A tryptophan sits among phenylalanine, leucine and methionine side chains, marking a hydrophobic patch on our target, a DUF4440 domain-containing protein from Actinomycetes.

Here is the target, possibly one domain of the full protein: MTEQMESVDLALEAGQLPGVFARAYNSGSSTAVERLFDQEAIFIAEPGFALSGTELSRSVEETVAKGVPLTATPRHTYVTGDIALLIVDWAMDGTGRDGTPVKVHGTSTDVARRGPDGVWRYLIDSPNGTA

And here is our starting binder, a nanobody: EVKLVESGGGLVQPGGSLRLSCAASGGSFSDYTMGWYRQTPGKQRDLVADINSKGKALYGDSVKGRFTISRDNTKNTVYLQMNSLKPEDTAVYYCARIDYLMFGDPGEPLAYWGQGTQVTVSS

Predicted complex (target, then binder):
């Protein structure tokens, strides 16, 4: 299966969400990434600094614009009803669009929620939650 | 270390204008989003406006059309022109340098904040 055709790729199972996110991000589409967030989503940029709504959209746009390749490897997925806890090992290892080399990694602790359309989206995105 | 110093706050009558300035030092300026947040006692800081490295601005709904954010990368300074001020604009205004990256290094803060400048709008 080739991933080049999934510009509007969505997660029907909670465990798929990290892979769908990485593909959307690596495609360079901030719109595709934004669709993966619940309307009530928060992004924990750091303790005491959470972003939502318009600020979350700005964060997506800025991250996609940097364009550093992302890998996301699901470690654990725990599901109860319409809520999932995702533990994901991620890495950015490569050169951004400005030519700046980047090599960072972390482990996210994310909450996803299944919407009425059956699609899982991030509700709490905490990329460095174990730090 | 990144240092942000706000100025230009004060007391103004409803309908008046103020211009806030924020001078940045101790780090890169032109590659980062610069912004203004405001806070009233007992409430969280709210986005007023930000402006990215390419000059694209974003405004909070309550200030759109009345406030204008701008930046001068040669002076490492960001400005907030506040027109048609209302009593509800009364707050401490904070300058911020924000790295809006979702996958940042855990050892680096994503936001740096100034000490704040008081704006008071009252008749």

Numbering runs sequentially along each chain, without an antibody scheme. Every structure is modelled, and every verdict on binding is a prediction from that model, not a measurement.

That tryptophan is the target's Trp90, and the binder's Phe103 rests against it. Nearby in the CDR3 loop, Tyr100, Leu101 and Met102 lie along a target helix. On that helix, Arg58 forms a salt bridge with the binder's Asp50, and Glu55 meets the binder's framework residues Tyr37 and Leu47. This is our first working design.

## Positions 100 and 105

We begin in CDR3, with arginine in place of Tyr100 and proline in place of Asp105. The prediction is about level, so we keep neither. Arg100 hydrogen-bonds to the backbone of target Glu55, but loses Leu51 and brings positive charge near target Arg58. Pro105 settles against target Val104. These gains and costs may cancel.

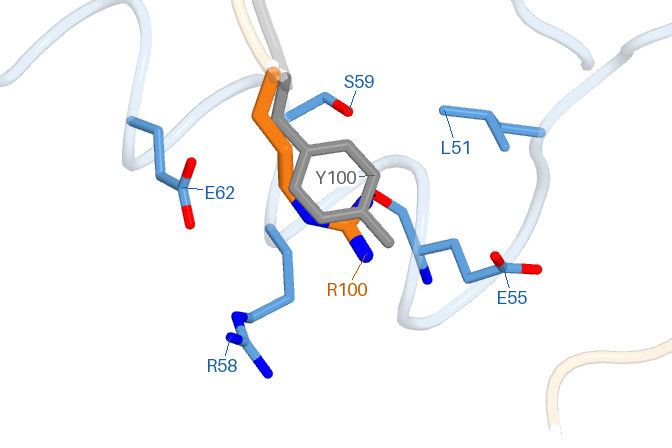
Arginine (orange) in place of Tyr100 (gray), with target residues including Leu51, Glu55 and Arg58 (blue). Only one of the repeated predictions is pictured each time, with dashes for its possible hydrogen bonds; the description keeps to bonds found in a majority of the models.

## Positions 58 and 103

Glycine in place of Leu58, with isoleucine in place of Phe103, comes out behind in the prediction. Leu58, in CDR2, normally leans on target Thr54 and Arg58, while Phe103 meets Phe21, Leu70, Trp90, Met92 and Pro127. The variant cannot be placed reliably, so lost hydrophobic packing is only an inference.

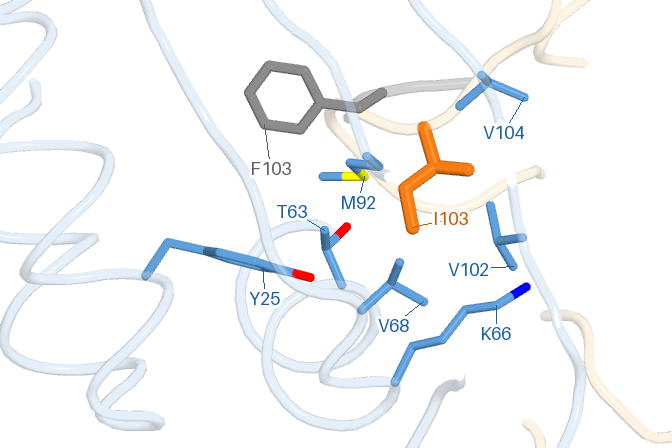
Isoleucine in place of Phe103, with target Tyr25, Val68 and Met92.

## Positions 58 and 102

Glutamate in place of Leu58 and lysine in place of Met102 are together expected to hurt. No trustworthy arrangement emerges. Met102 ordinarily nestles among target Phe37, Phe43 and Val60, where burying a charge could be costly, though either replacement may be responsible.

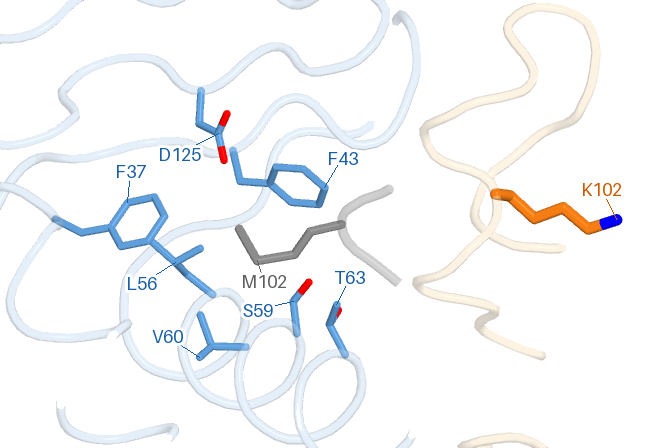
Lysine in place of Met102, overlaid on the earlier pose, with target Phe37, Phe43 and Val60.

## Positions 100 and 102

Now take glutamine in place of Tyr100 and tyrosine in place of Met102. The calculation disfavors the pair and leaves its placement uncertain. Glutamine gives up a ring that lies across the target helix, and rigid tyrosine may crowd a space that suits flexible methionine.

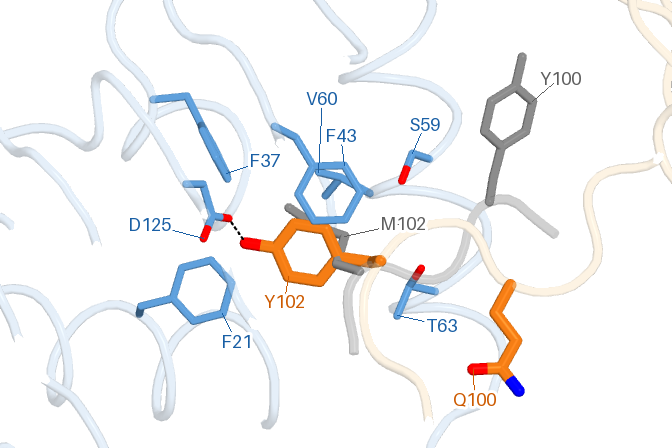
Tyrosine in place of Met102 and glutamine in place of Tyr100, with target Phe37, Phe43 and Thr63.

## Positions 56 and 101

With arginine in place of Lys56 and tryptophan in place of Leu101, predicted binding hardly moves. Trp101 keeps leucine's contacts with target Thr63 and Lys66 and reaches Met92 and Val102. In CDR2, Arg56 makes a backbone hydrogen bond to target Arg58, but their like charges sit close. Extra contact brings no evident gain, and we keep the working design.

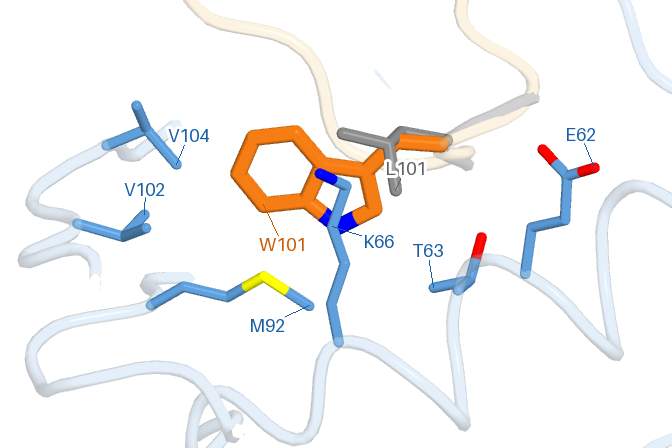
Tryptophan in place of Leu101, with target Thr63, Lys66 and Met92.

## Positions 57 and 100

Valine in place of Ala57 and phenylalanine in place of Tyr100 roughly tie with the working design in the prediction, and are set aside. Residue 57 only grazes target Arg58 either way. Phe100 preserves the packing against target Leu51, Arg58, Ser59 and Glu62, suggesting that tyrosine's hydroxyl is dispensable.

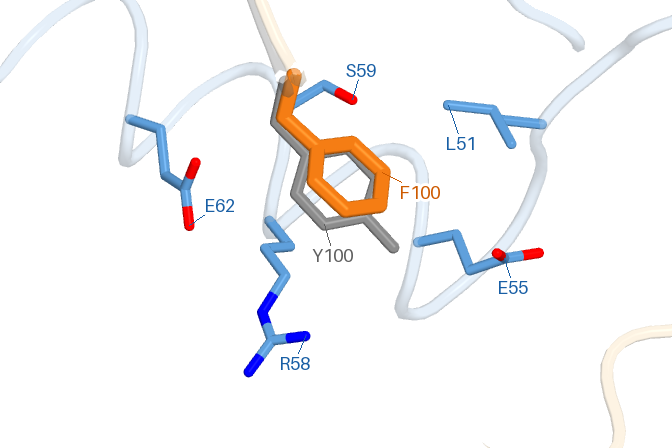
Phenylalanine in place of Tyr100, with target Leu51, Arg58 and Glu62.

## Positions 58 and 102 again

Lysine in place of Leu58, with leucine in place of Met102, makes little predicted difference, and we move on without it. Leu102 keeps most of methionine's contacts, exchanging target Phe37 for Phe21. But the binder shifts: Lys58 pairs with target Glu46, the framework releases Glu55, and the binder's Asp31 takes over from Asp50 opposite target Arg58.

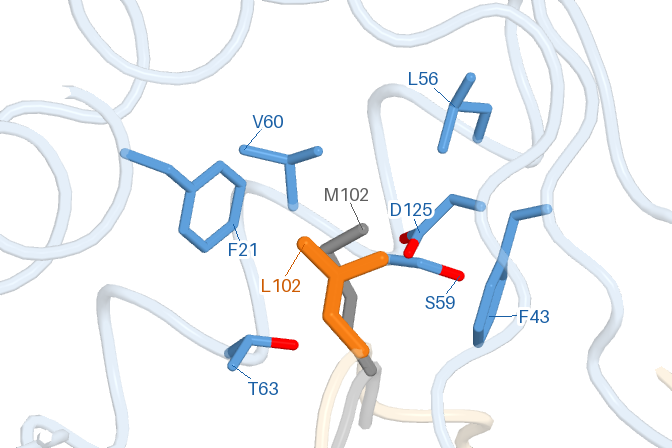
Leucine in place of Met102, with target Phe21, Phe43 and Val60.

## Positions 58 and 103 again

Proline in place of both Leu58 and Phe103 is predicted to weaken binding greatly. We have no dependable structure to inspect. Proline restricts the backbone and lacks an amide hydrogen, so it may distort these loops while removing the leucine and phenylalanine packing.

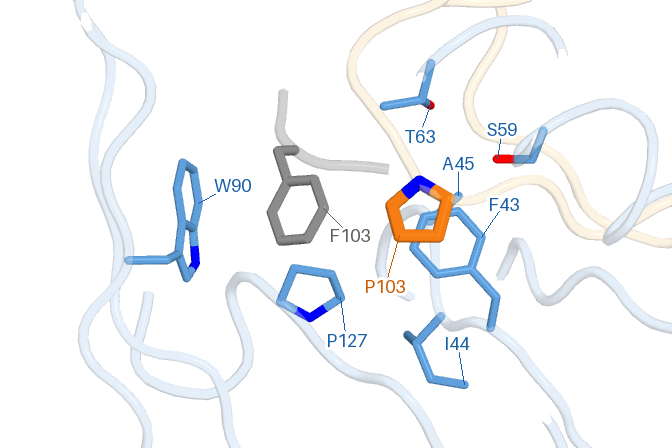
Proline in place of Phe103, overlaid on the earlier pose, with target Phe43, Trp90 and Pro127.

## Positions 51 and 58

Next comes valine in place of Ile51 with lysine in place of Leu58, which falls behind in the prediction. Residue 51 loses its faint touch on target Arg58. Lys58 again pairs with target Glu46, and the shifted binder gives up its Asp50 salt bridge and framework contacts with Glu55. The new bonds may not repay those losses, although the earlier lysine variant tolerates a similar shift.

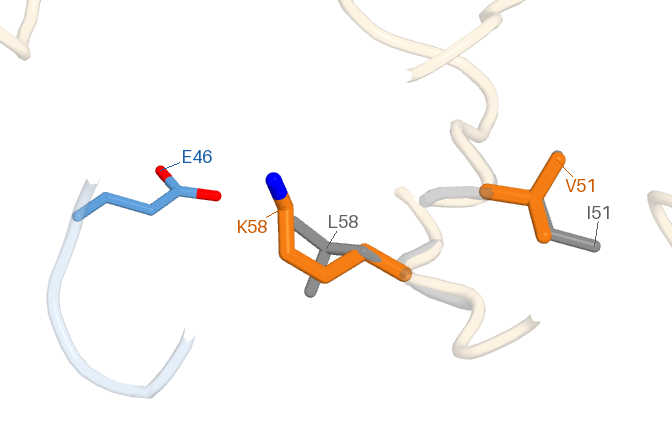
Lysine in place of Leu58 and valine in place of Ile51, with target Glu46 and the old binder overlaid on the new pose.

## Positions 104 and 109

Alanine in place of Gly104 and leucine in place of Pro109 are expected to be about neutral, and neither is retained. Ala104 keeps glycine's backbone hydrogen bond to target Asn128, while Leu109, like proline, merely brushes Glu46. The added bulk finds no new partner.

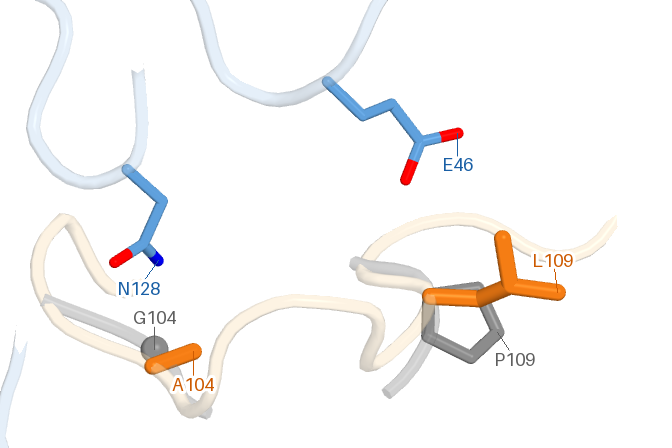
Alanine in place of Gly104 and leucine in place of Pro109, with target Glu46 and Asn128.

## Positions 104 and 110

Arginine in place of Gly104 and phenylalanine in place of Leu110 are predicted to strengthen binding greatly. This becomes the working design.

Leu110 rests on target Ala45; the broader phenylalanine also covers Glu46, Phe49 and Leu51, while keeping the backbone hydrogen bond to Glu46. An aromatic ring plausibly suits this largely hydrophobic strand surface. Arg104 retains the bond to target Asn128 and adds one to the backbone of Ala45. Elsewhere, the binder's Thr33 gains a hydrogen bond to target Glu62. Because the replacements arrive together, we cannot divide the credit.

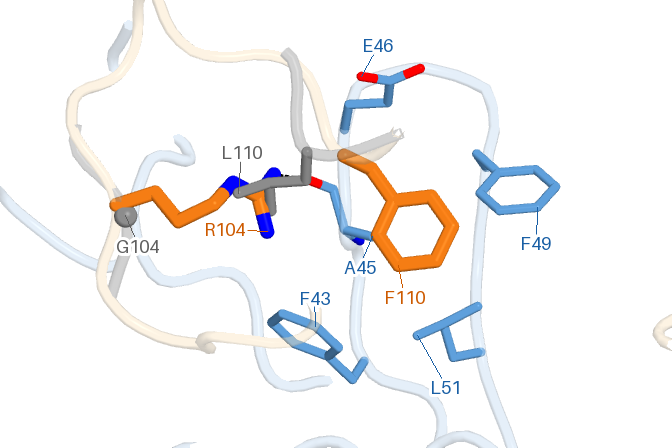
Phenylalanine in place of Leu110 and arginine in place of Gly104, with target Ala45, Glu46, Phe49 and Leu51.

## Positions 33 and 57

Serine in place of Thr33, with proline in place of Ala57, comes out ahead in the prediction, and we carry both forward. Ser33, in CDR1, loses the hydrogen bond to target Glu62, and Pro57 still only skims Arg58. The binder's Lys56 no longer sits close to that arginine, perhaps easing repulsion, but the contacts offer no clear explanation.

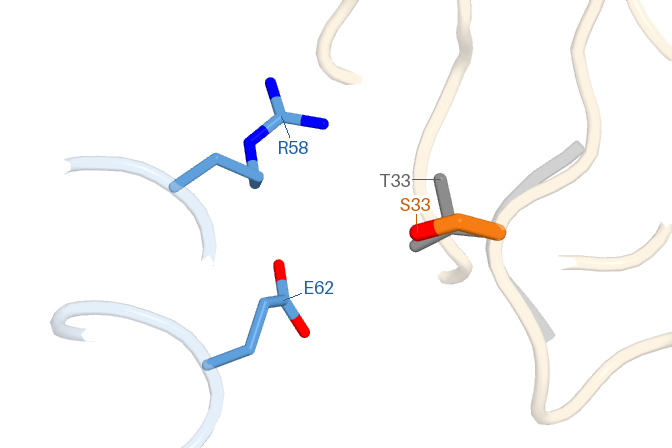
Serine in place of Thr33, with target Arg58 and Glu62.

## Positions 33 and 101

Methionine in place of Ser33 and lysine in place of Leu101 are disfavored by the calculation. Met33 gains packing against target Glu62, but Lys101 loses leucine's hold on Thr63 and Lys66. A positive charge may be unwelcome beside that target lysine.

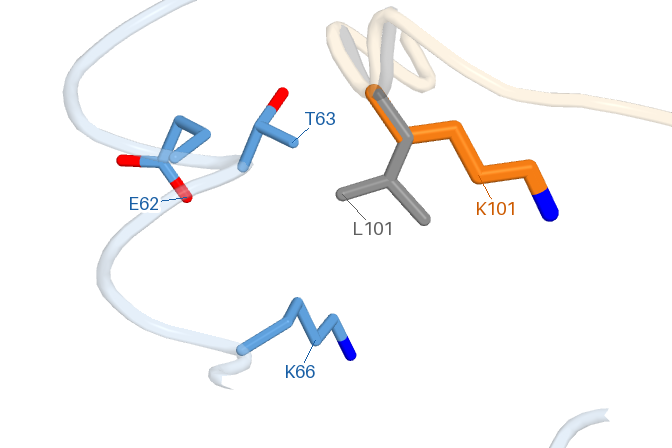
Lysine in place of Leu101, with target Glu62, Thr63 and Lys66.

## Positions 100 and 106

Put glycine in place of both Tyr100 and Pro106, and binding is predicted to weaken. Position 100 loses all steady contact, and position 106 now scarcely reaches target Asn128 and Ala131. Lost packing and a floppier loop probably outweigh the contacts gained elsewhere.

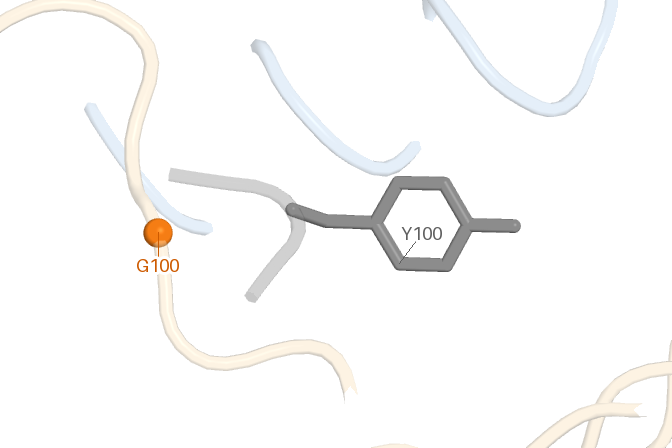
Glycine in place of Tyr100, with the old binder overlaid on the new pose.

## Positions 50 and 105

With tyrosine in place of Asp50 and isoleucine in place of Asp105, the variant comes out far behind in the prediction. Neutral tyrosine cannot keep the salt bridge to target Arg58, and residue 105 leaves target Val104. The binder shifts, losing framework contacts with Phe49 and Glu55. Asp50 may help set the orientation, though this pair does not isolate it.

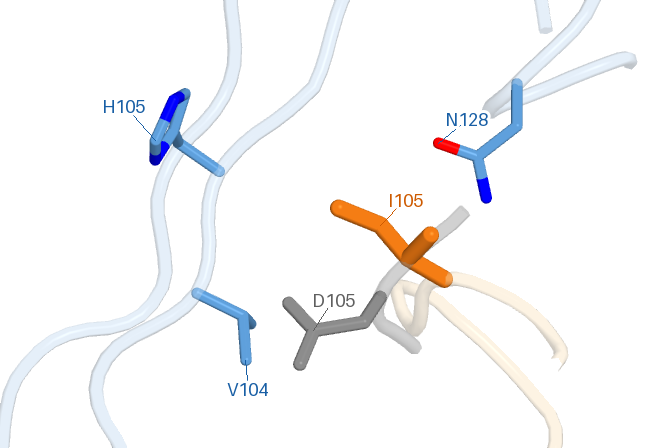
Isoleucine in place of Asp105, with target Val104, His105 and Asn128.

## Positions 103 and 104

Arginine in place of Phe103, with serine in place of Arg104, is expected to hurt. Arg103 still lies against target Trp90 and forms a salt bridge with Asp125, but loses Thr63 and Leu70. Ser104 keeps the backbone bond to target Asn128 and drops the one to Ala45. The salt bridge may not cover those losses and the cost of burying charge.

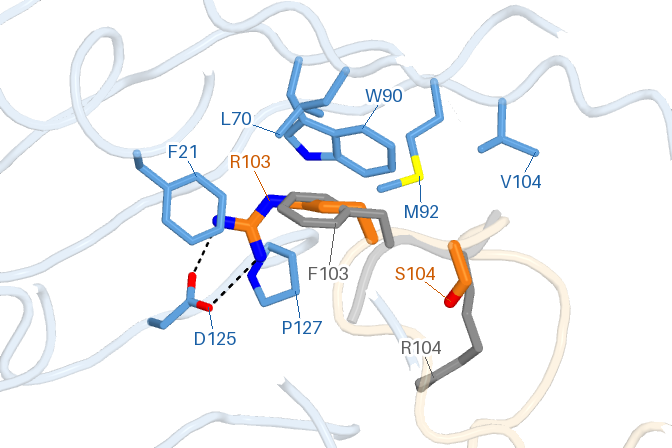
Arginine in place of Phe103 and serine in place of Arg104, with target Leu70, Trp90 and Asp125.

## What this target wants

The best design carries Ser33, Pro57, Arg104 and Phe110. It comes out far ahead of the start in the prediction, with a confidently modelled interface.

Here is its sequence: EVKLVESGGGLVQPGGSLRLSCAASGGSFSDYSMGWYRQTPGKQRDLVADINSKGKPLYGDSVKGRFTISRDNTKNTVYLQMNSLKPEDTAVYYCARIDYLMFRDPGEPFAYWGQGTQVTVSS

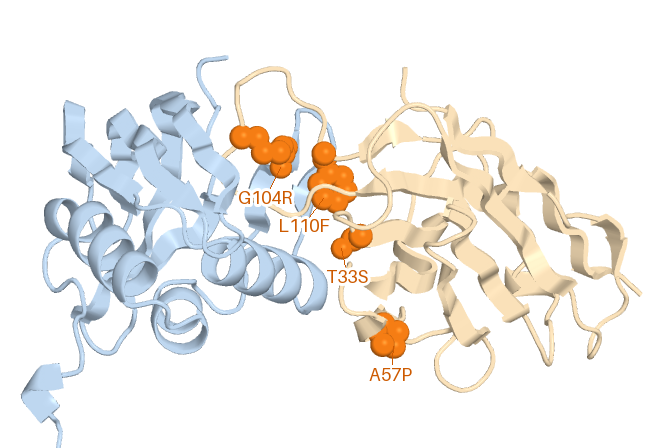
The final complex, with the target pale blue, the binder pale orange and the replaced side chains as orange spheres.

The predictions favor a binder whose CDR3 supplies broad hydrophobic contact. That means an aromatic ring at 100 along the target helix, leucine or tryptophan at 101, methionine or perhaps leucine at 102, and phenylalanine at 103 against target Trp90. The largest predicted gain pairs Phe110 on the target's strands with Arg104 reaching the backbone of Ala45.

Around that core, the calculation favors keeping Asp50 opposite target Arg58, the binder's Leu58 alongside, and Tyr37 and Leu47 against target Glu55. Ser33 and Pro57 are favored together, for unclear reasons.

The predictions argue against charges at binder positions 101 to 103, and against trading well-packed side chains for glycine or proline. Since every variant changes two residues, each of these single-position lessons remains an inference.